Mutating a nanobody against an archaeal MarR-type protein

The target is an HTH marR-type domain-containing protein from Archaea: MKKRESLVLDEKDDKAVQIFTDLGMPKNMAKTLLYLSQVPECKSVDIEQCANMRQPEVSNTINELRRRGWVKKRDLKKKSKGRPIHIYKPTTNLSEIIKTFEQEKLKEIECVKNDISELKNIIASR

The starting nanobody, numbered sequentially along its chain, is: QVQLVESGGGLVQAGGSLRLSCAASERLFGIRAYGWFRQAPGKEREFVAAINLVLDTTDYADSVKGRFTISRDNNKNTISLQMNSLKPEDTAVYYCAAGSRSSFIGLEEYYNHWGQGTQVTVSS

A model of the two together, with the target as the first chain:
């Protein structure tokens, strides 16, 4: 398992981001997933820097990833006064996330096939 | 063109309940998700709840889990949001939305049809 922290995605990562985007994943989300797959955990500032995202964009992206069950949050309580530090961690590896994404896309394709079949039936009944 | 219309907003005391409804002016085809979003004064619009019609799942923002329930009327074209245990923080304009994508339904850019919004005000 790689434990590298990188400020710049490599060429393979860039290609993966493009493929995710072509399949309907937001670009910021794809970048965030690729970064998270390369570290055991992180803070929001790490995502800001690595994915070149502003804090509101990080928050929106992380909240969606948490809703999908791909990222979890824990709060690290400071000894001094202040807000808890939010720590984000992938719930599974990228391979499992891709399997889930694939299953969702295949269900969408089934819906498209059903719509086309219905259209053919309507036209045939004229 | 398709128009979404929200109803059921109003003024309610903290701890109370409201039920929002959303109806389309015409039958919608190719819809894969319905969602509710809200915008408080001076804040960005935020996700509240969604129903994924492809996966047959529902999803909620953390701030409303356990208090709000999104549902779809089997007679079609009507989506509801039951809001219980309302708090002053829930005060906002609530928007209904419908989209042709079933992925990442917590993101407002994936919705093609929007209502004009209905005001919900929760007083203490």

All structures and binding outcomes here are predicted, not measured.

The binder's R101, in CDR3, only grazes target G24. Does R101H tend to improve or spoil binding? In the prediction it seems to do neither. The histidine finds no lasting partner, and the arginine probably had little to lose. The starting design remains the parent sequence, the best so far and the base for the next mutant.

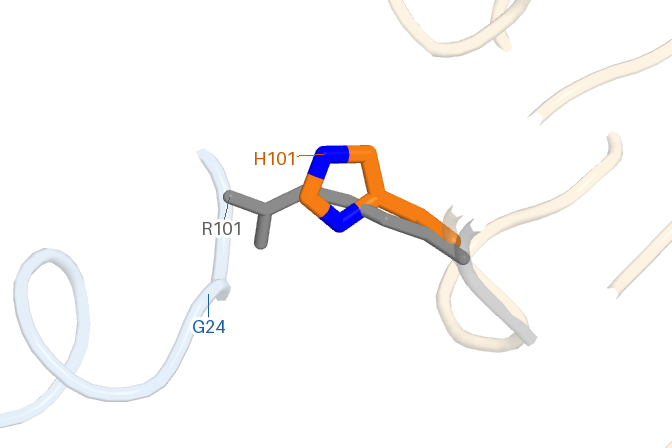
R101H near target G24, with the old side chain gray, the new one orange and target residues blue. Only one of the repeated predictions is pictured each time, with dashes for its possible hydrogen bonds; some don't hold up in repeat predictions, and the text doesn't count them.

The binder's S103, also in CDR3, hydrogen-bonds to target E108. Is S103M deleterious to binding? No, it is predicted to be advantageous, and it is kept. Methionine lies against target F101, E104 and K105. Covering an aromatic ring and the carbon stems of charged side chains probably outweighs the hydrogen bonds to target E108 that binder positions 102 and 103 give up.

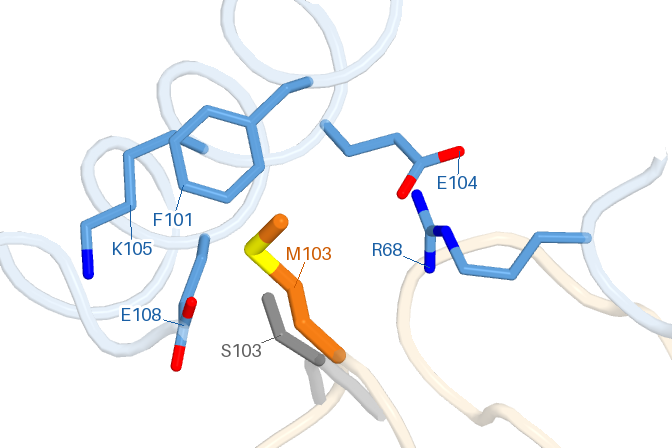
S103M with target R68, F101, E104, K105 and E108.

On either side, the binder's S102 brushes target E108, and its I105 makes a backbone hydrogen bond to target E64. Is the effect of S102Y/I105Q on affinity positive, negative or null? Positive, as modelled, so both mutations join the parent sequence. Tyrosine rests against target E108 and hydrogen-bonds to it and to the backbone of target E104, while glutamine only skims target E64. The larger footprint of tyrosine is a plausible cause, but this mutant cannot separate the two changes.

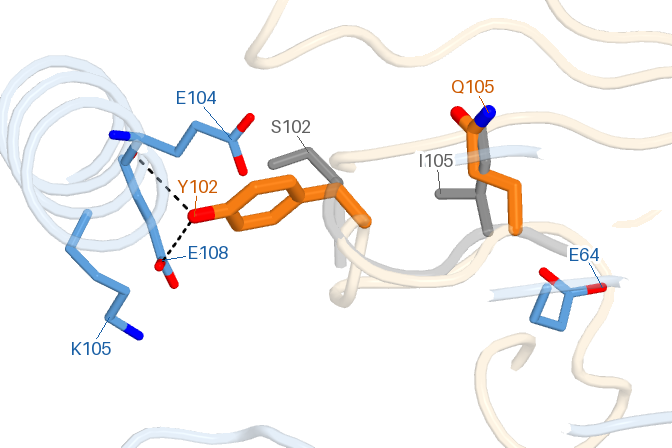
S102Y/I105Q with target E64, E104, K105 and E108.

The binder's S100, in CDR3, has no regular contact with the target. Does S100R send binding up, down or leave it flat? The prediction is flat. Even the long arginine finds no partner, which suggests this position lies outside the interface, and serine stays.

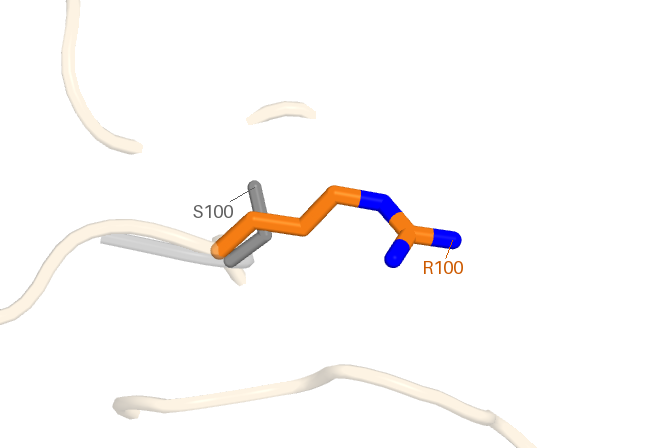
S100R, with no target residue close enough to draw.

The binder's G106, in CDR3, hydrogen-bonds to target E64 through its backbone. Does G106N do anything to binding at all? Yes, it is predicted to weaken it, and glycine stays. Asparagine touches and hydrogen-bonds to target R67, but the backbone bond disappears, as does the contact between the binder's framework F47 and that arginine. A side chain here may keep the loop from settling close to the target helix.

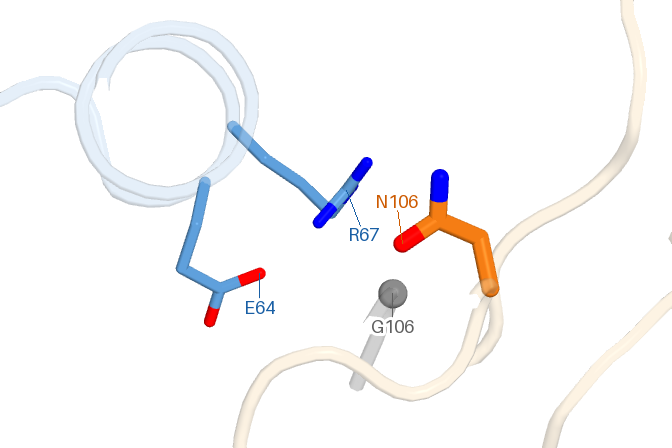
G106N with target E64 and R67.

The binder's Y110, in CDR3, leans on target P26 and hydrogen-bonds to the backbone of target G24. Would Y110M compromise the binder's hold? Unlikely; the hold is predicted to tighten, and the mutation is carried forward. Methionine keeps the proline contact without the hydrogen bond. Meanwhile, the binder's M103 reaches target M25 and its Q105 gains a backbone bond to target E64. A flexible nonpolar side chain may let the whole loop seat better.

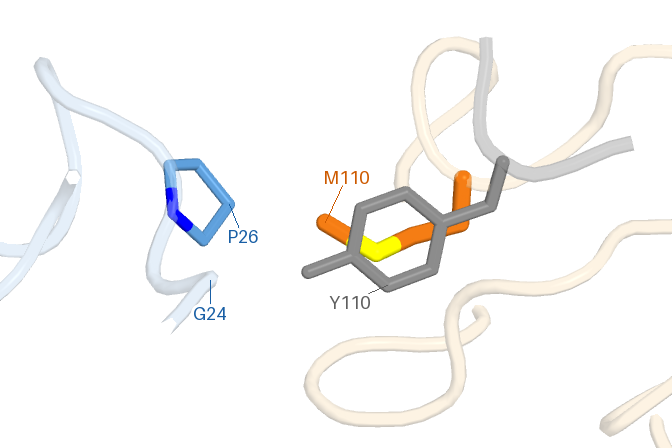
Y110M with target G24 and P26.

The binder's G106 still has its backbone bond to target E64. Does G106T tend to improve or spoil binding? It tends to spoil it in the model, and is set aside. Threonine hydrogen-bonds to target E64 and touches both it and R67, so a shortage of contacts is not the explanation. As with asparagine, the loop may miss glycine's small size or backbone freedom.

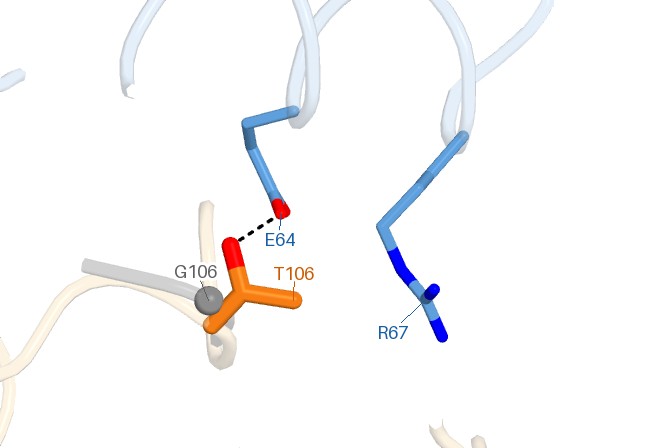
G106T with target E64 and R67.

The binder's Y34, in CDR1, makes no sustained target contact, while its R101 now hydrogen-bonds to the backbone of target G24. Is Y34R/R101H deleterious? Yes, by prediction, so the parent sequence stands. Neither new residue engages the target, and the binder's R32, V54 and L55 lose contacts along the helix running from target E104 to C111. R101H was neutral earlier, which casts suspicion on Y34R, but the parent sequence has changed since then and either could be responsible.

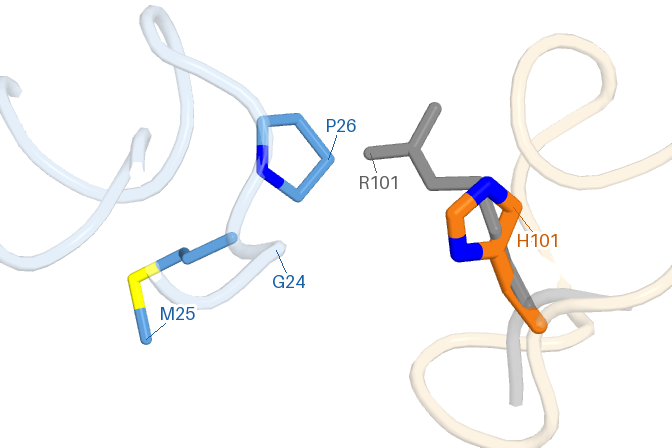
The R101H mutation of Y34R/R101H, with target G24, M25 and P26.

The binder's L107, in CDR3, spans target P26, N60 and E64. Is the effect of L107V positive, negative or null? The computed effect on affinity is negative, and leucine stays. Valine touches only target E64, and the backbone bond from the binder's Q105 is lost. Valine is just as nonpolar in character but is probably too short to cover this patch.

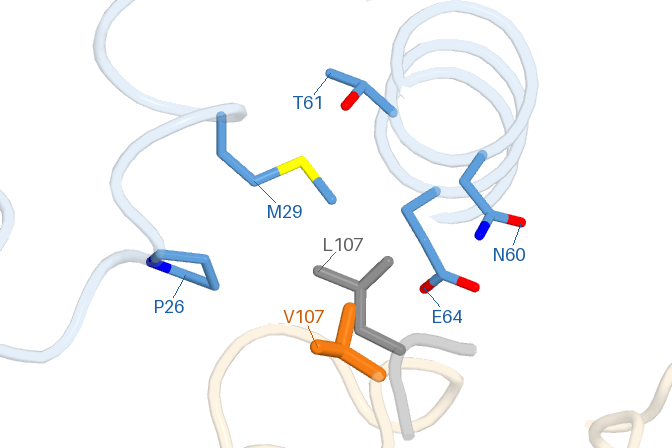
L107V with target P26, M29, N60, T61 and E64.

The binder's N112, late in CDR3, stays clear of the target. Up, down or flat for N112D? Predicted binding is flat, so it is not adopted. Aspartate also stays clear, and its charge presumably has nothing to act on.

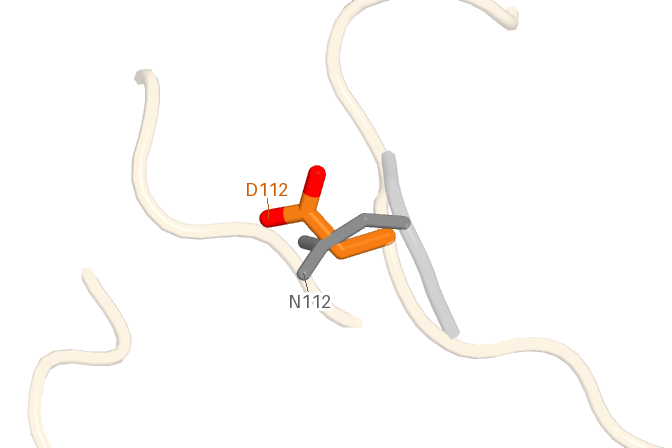
N112D, with no target residue near enough to show.

The binder's Y102 touches and hydrogen-bonds to target E104 and E108. Its M103 nestles among target G24, M25, F101 and K105, with a backbone bond to target R68. Does Y102L/M103R do anything to binding? Yes, it is predicted to weaken it greatly, and it is dropped. The model cannot place this mutant reliably, so there are no new contacts to read. One possibility is that arginine's charge is unwelcome in a largely nonpolar site bordered by lysine and arginine.

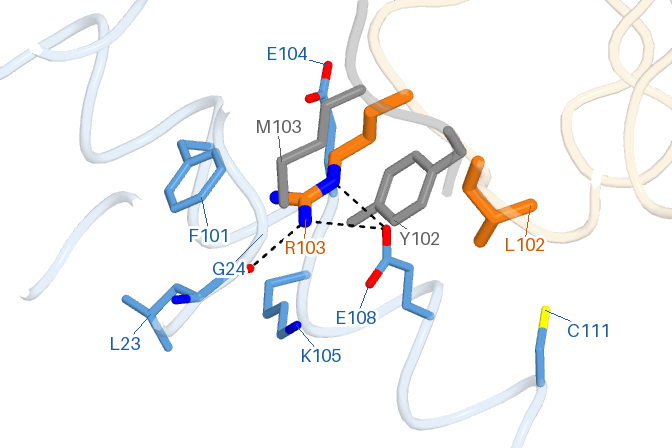
Y102L/M103R with target L23, G24, F101, E104, K105, E108 and C111.

Would Y102L alone, replacing that same tyrosine beside target E104 and E108, compromise the hold? Unlikely; the predicted hold stays about the same, and tyrosine is retained. Leucine lies against target K107 and E108, with a backbone bond to the latter. Bulk therefore seems to matter more here than the tyrosine hydroxyl. It also points to M103R, alone or in combination, as the cause of the previous loss.

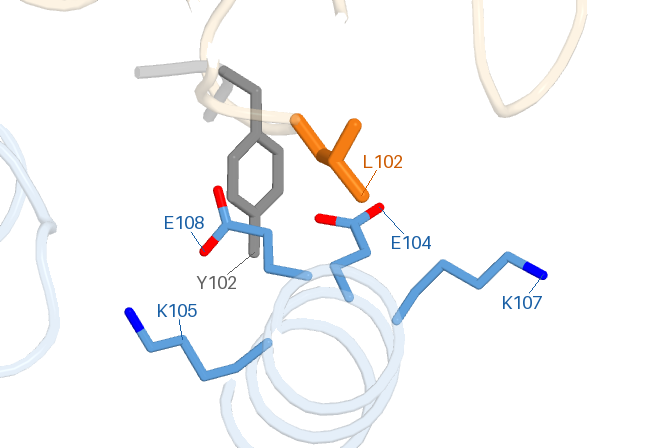
Y102L with target E104, K105, K107 and E108.

The binder's L55, in CDR2, touches target E104, while the binder's own E108, in CDR3, has no settled target contact. Does L55G/E108R tend to improve or spoil binding? The prediction is that it spoils it, so neither is kept. Neither new residue contacts the target, the binder shifts, and its V54 loses touch with target K107 and E108. Reversing a charge may disturb CDR3, though the two mutations cannot be judged separately.

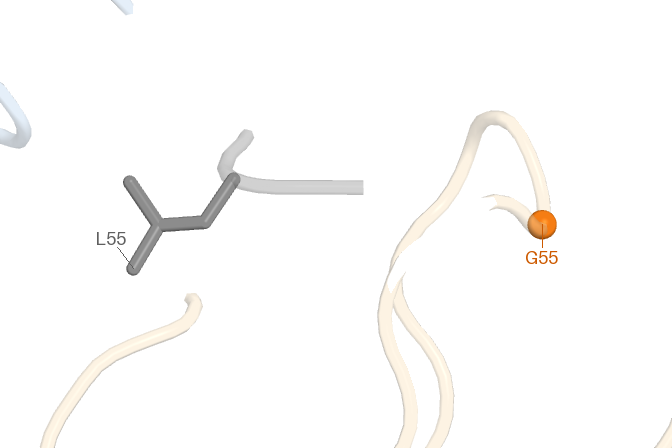
The L55G mutation of L55G/E108R, with the old binder laid onto the new pose and no target residue close enough to draw.

In the parent sequence, L55 still touches target E104 and R101 still bonds to the backbone of target G24. Is L55G/R101H deleterious? No, it is modelled as advantageous, and both are carried forward. Glycine makes no contact, but the binder's nearby N52 now hydrogen-bonds to target E104 and its L53 reaches target C111. Histidine sits against target G24 and hydrogen-bonds to K105 and the backbone of L23. Each mutation has also appeared in a poorer mutant, so the gain may depend on the pairing, perhaps because a trimmed CDR2 lets histidine settle in.

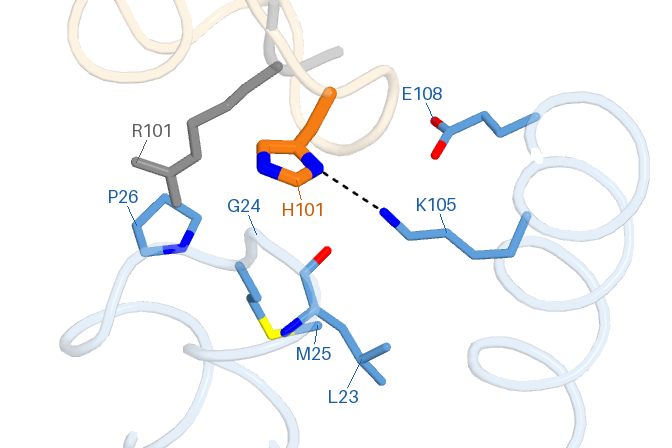
The R101H mutation of L55G/R101H, with target L23, G24, M25, P26, K105 and E108.

The binder's L53, in CDR2, now rests against target C111. Is the effect of L53S positive, negative or null? Null, as predicted, and leucine remains. Serine hardly reaches the cysteine, suggesting that this nonpolar contact contributes little.

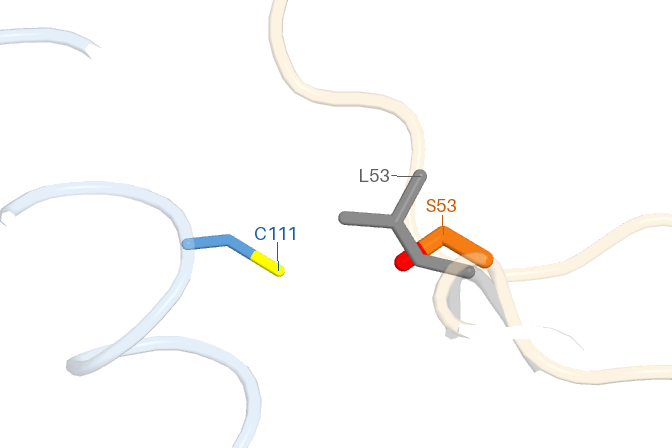
L53S with target C111.

In this parent sequence, the binder's L107 touches only target E64. Up, down or flat for L107M? Computed binding is flat, and leucine stays. Methionine extends across target P26, M29, T61 and E64, though the binder's D59 loses its salt bridge to target R68. Taken with valine, this suggests that leucine's length is enough and extra reach adds little.

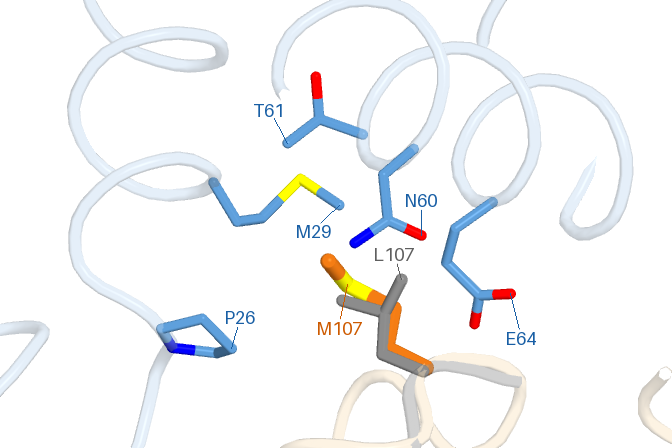
L107M with target P26, M29, N60, T61 and E64.

The binder's G106 keeps its backbone bond to target E64. Does G106N do anything to binding in this newer parent sequence? Yes, it is predicted to weaken it severely, and glycine stays. No dependable bound arrangement emerges, which fits the inference that this part of the loop has little tolerance for a side chain.

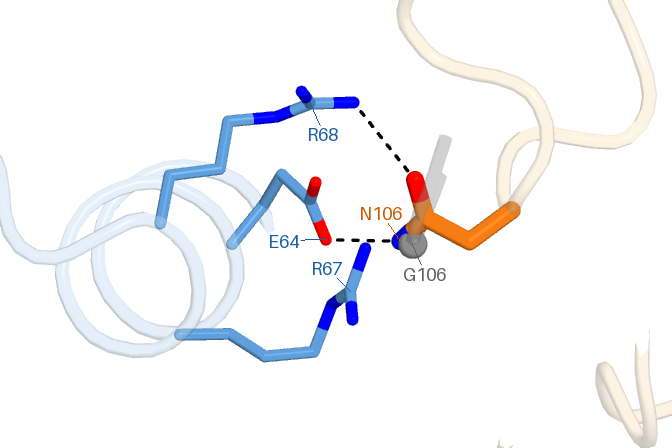
G106N with target E64, R67 and R68.

The best design carries L55G/R101H/S102Y/S103M/I105Q/Y110M. It is predicted to bind far better than the start, with a confidently modelled interface, and its sequence is: QVQLVESGGGLVQAGGSLRLSCAASERLFGIRAYGWFRQAPGKEREFVAAINLVGDTTDYADSVKGRFTISRDNNKNTISLQMNSLKPEDTAVYYCAAGSHYMFQGLEEMYNHWGQGTQVTVSS

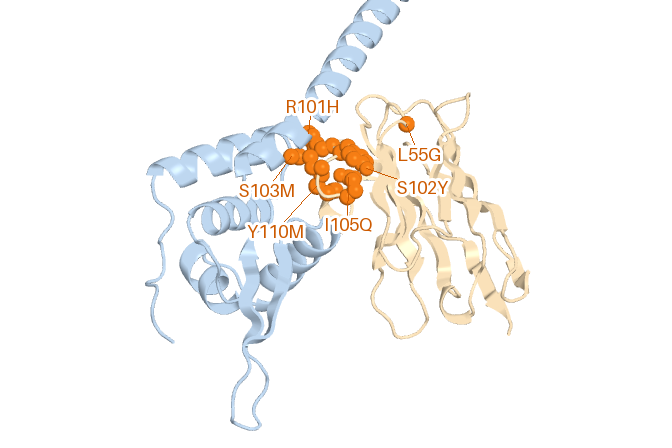
The final complex, with the target pale blue, the binder pale orange and side chains that differ from the start as orange spheres.

For this target, the predictions favor a CDR3 with a nonpolar center. The binder's F104, never mutated here, sits among target M25, M29, L33, L65, W70 and F101, and methionine at binder position 103 covers the adjoining surface. Around them, the models prefer a bulky residue at 102, glycine at 106 with its backbone bonded to target E64, leucine or methionine at 107, and methionine at 110 against target P26. Histidine at 101 is favored when paired with glycine at 55. Polar contacts complete the modelled interface, with the binder's D56 pairing with target K107 and its D59 with target R67 and R68, although neither aspartate was varied.

The predictions argue against asparagine or threonine at binder position 106, a shorter side chain at 107 and, probably, arginine at 103. The combinations Y34R/R101H and L55G/E108R are also disfavored, while adding charge at 100 or 112, away from the target, brings no predicted gain.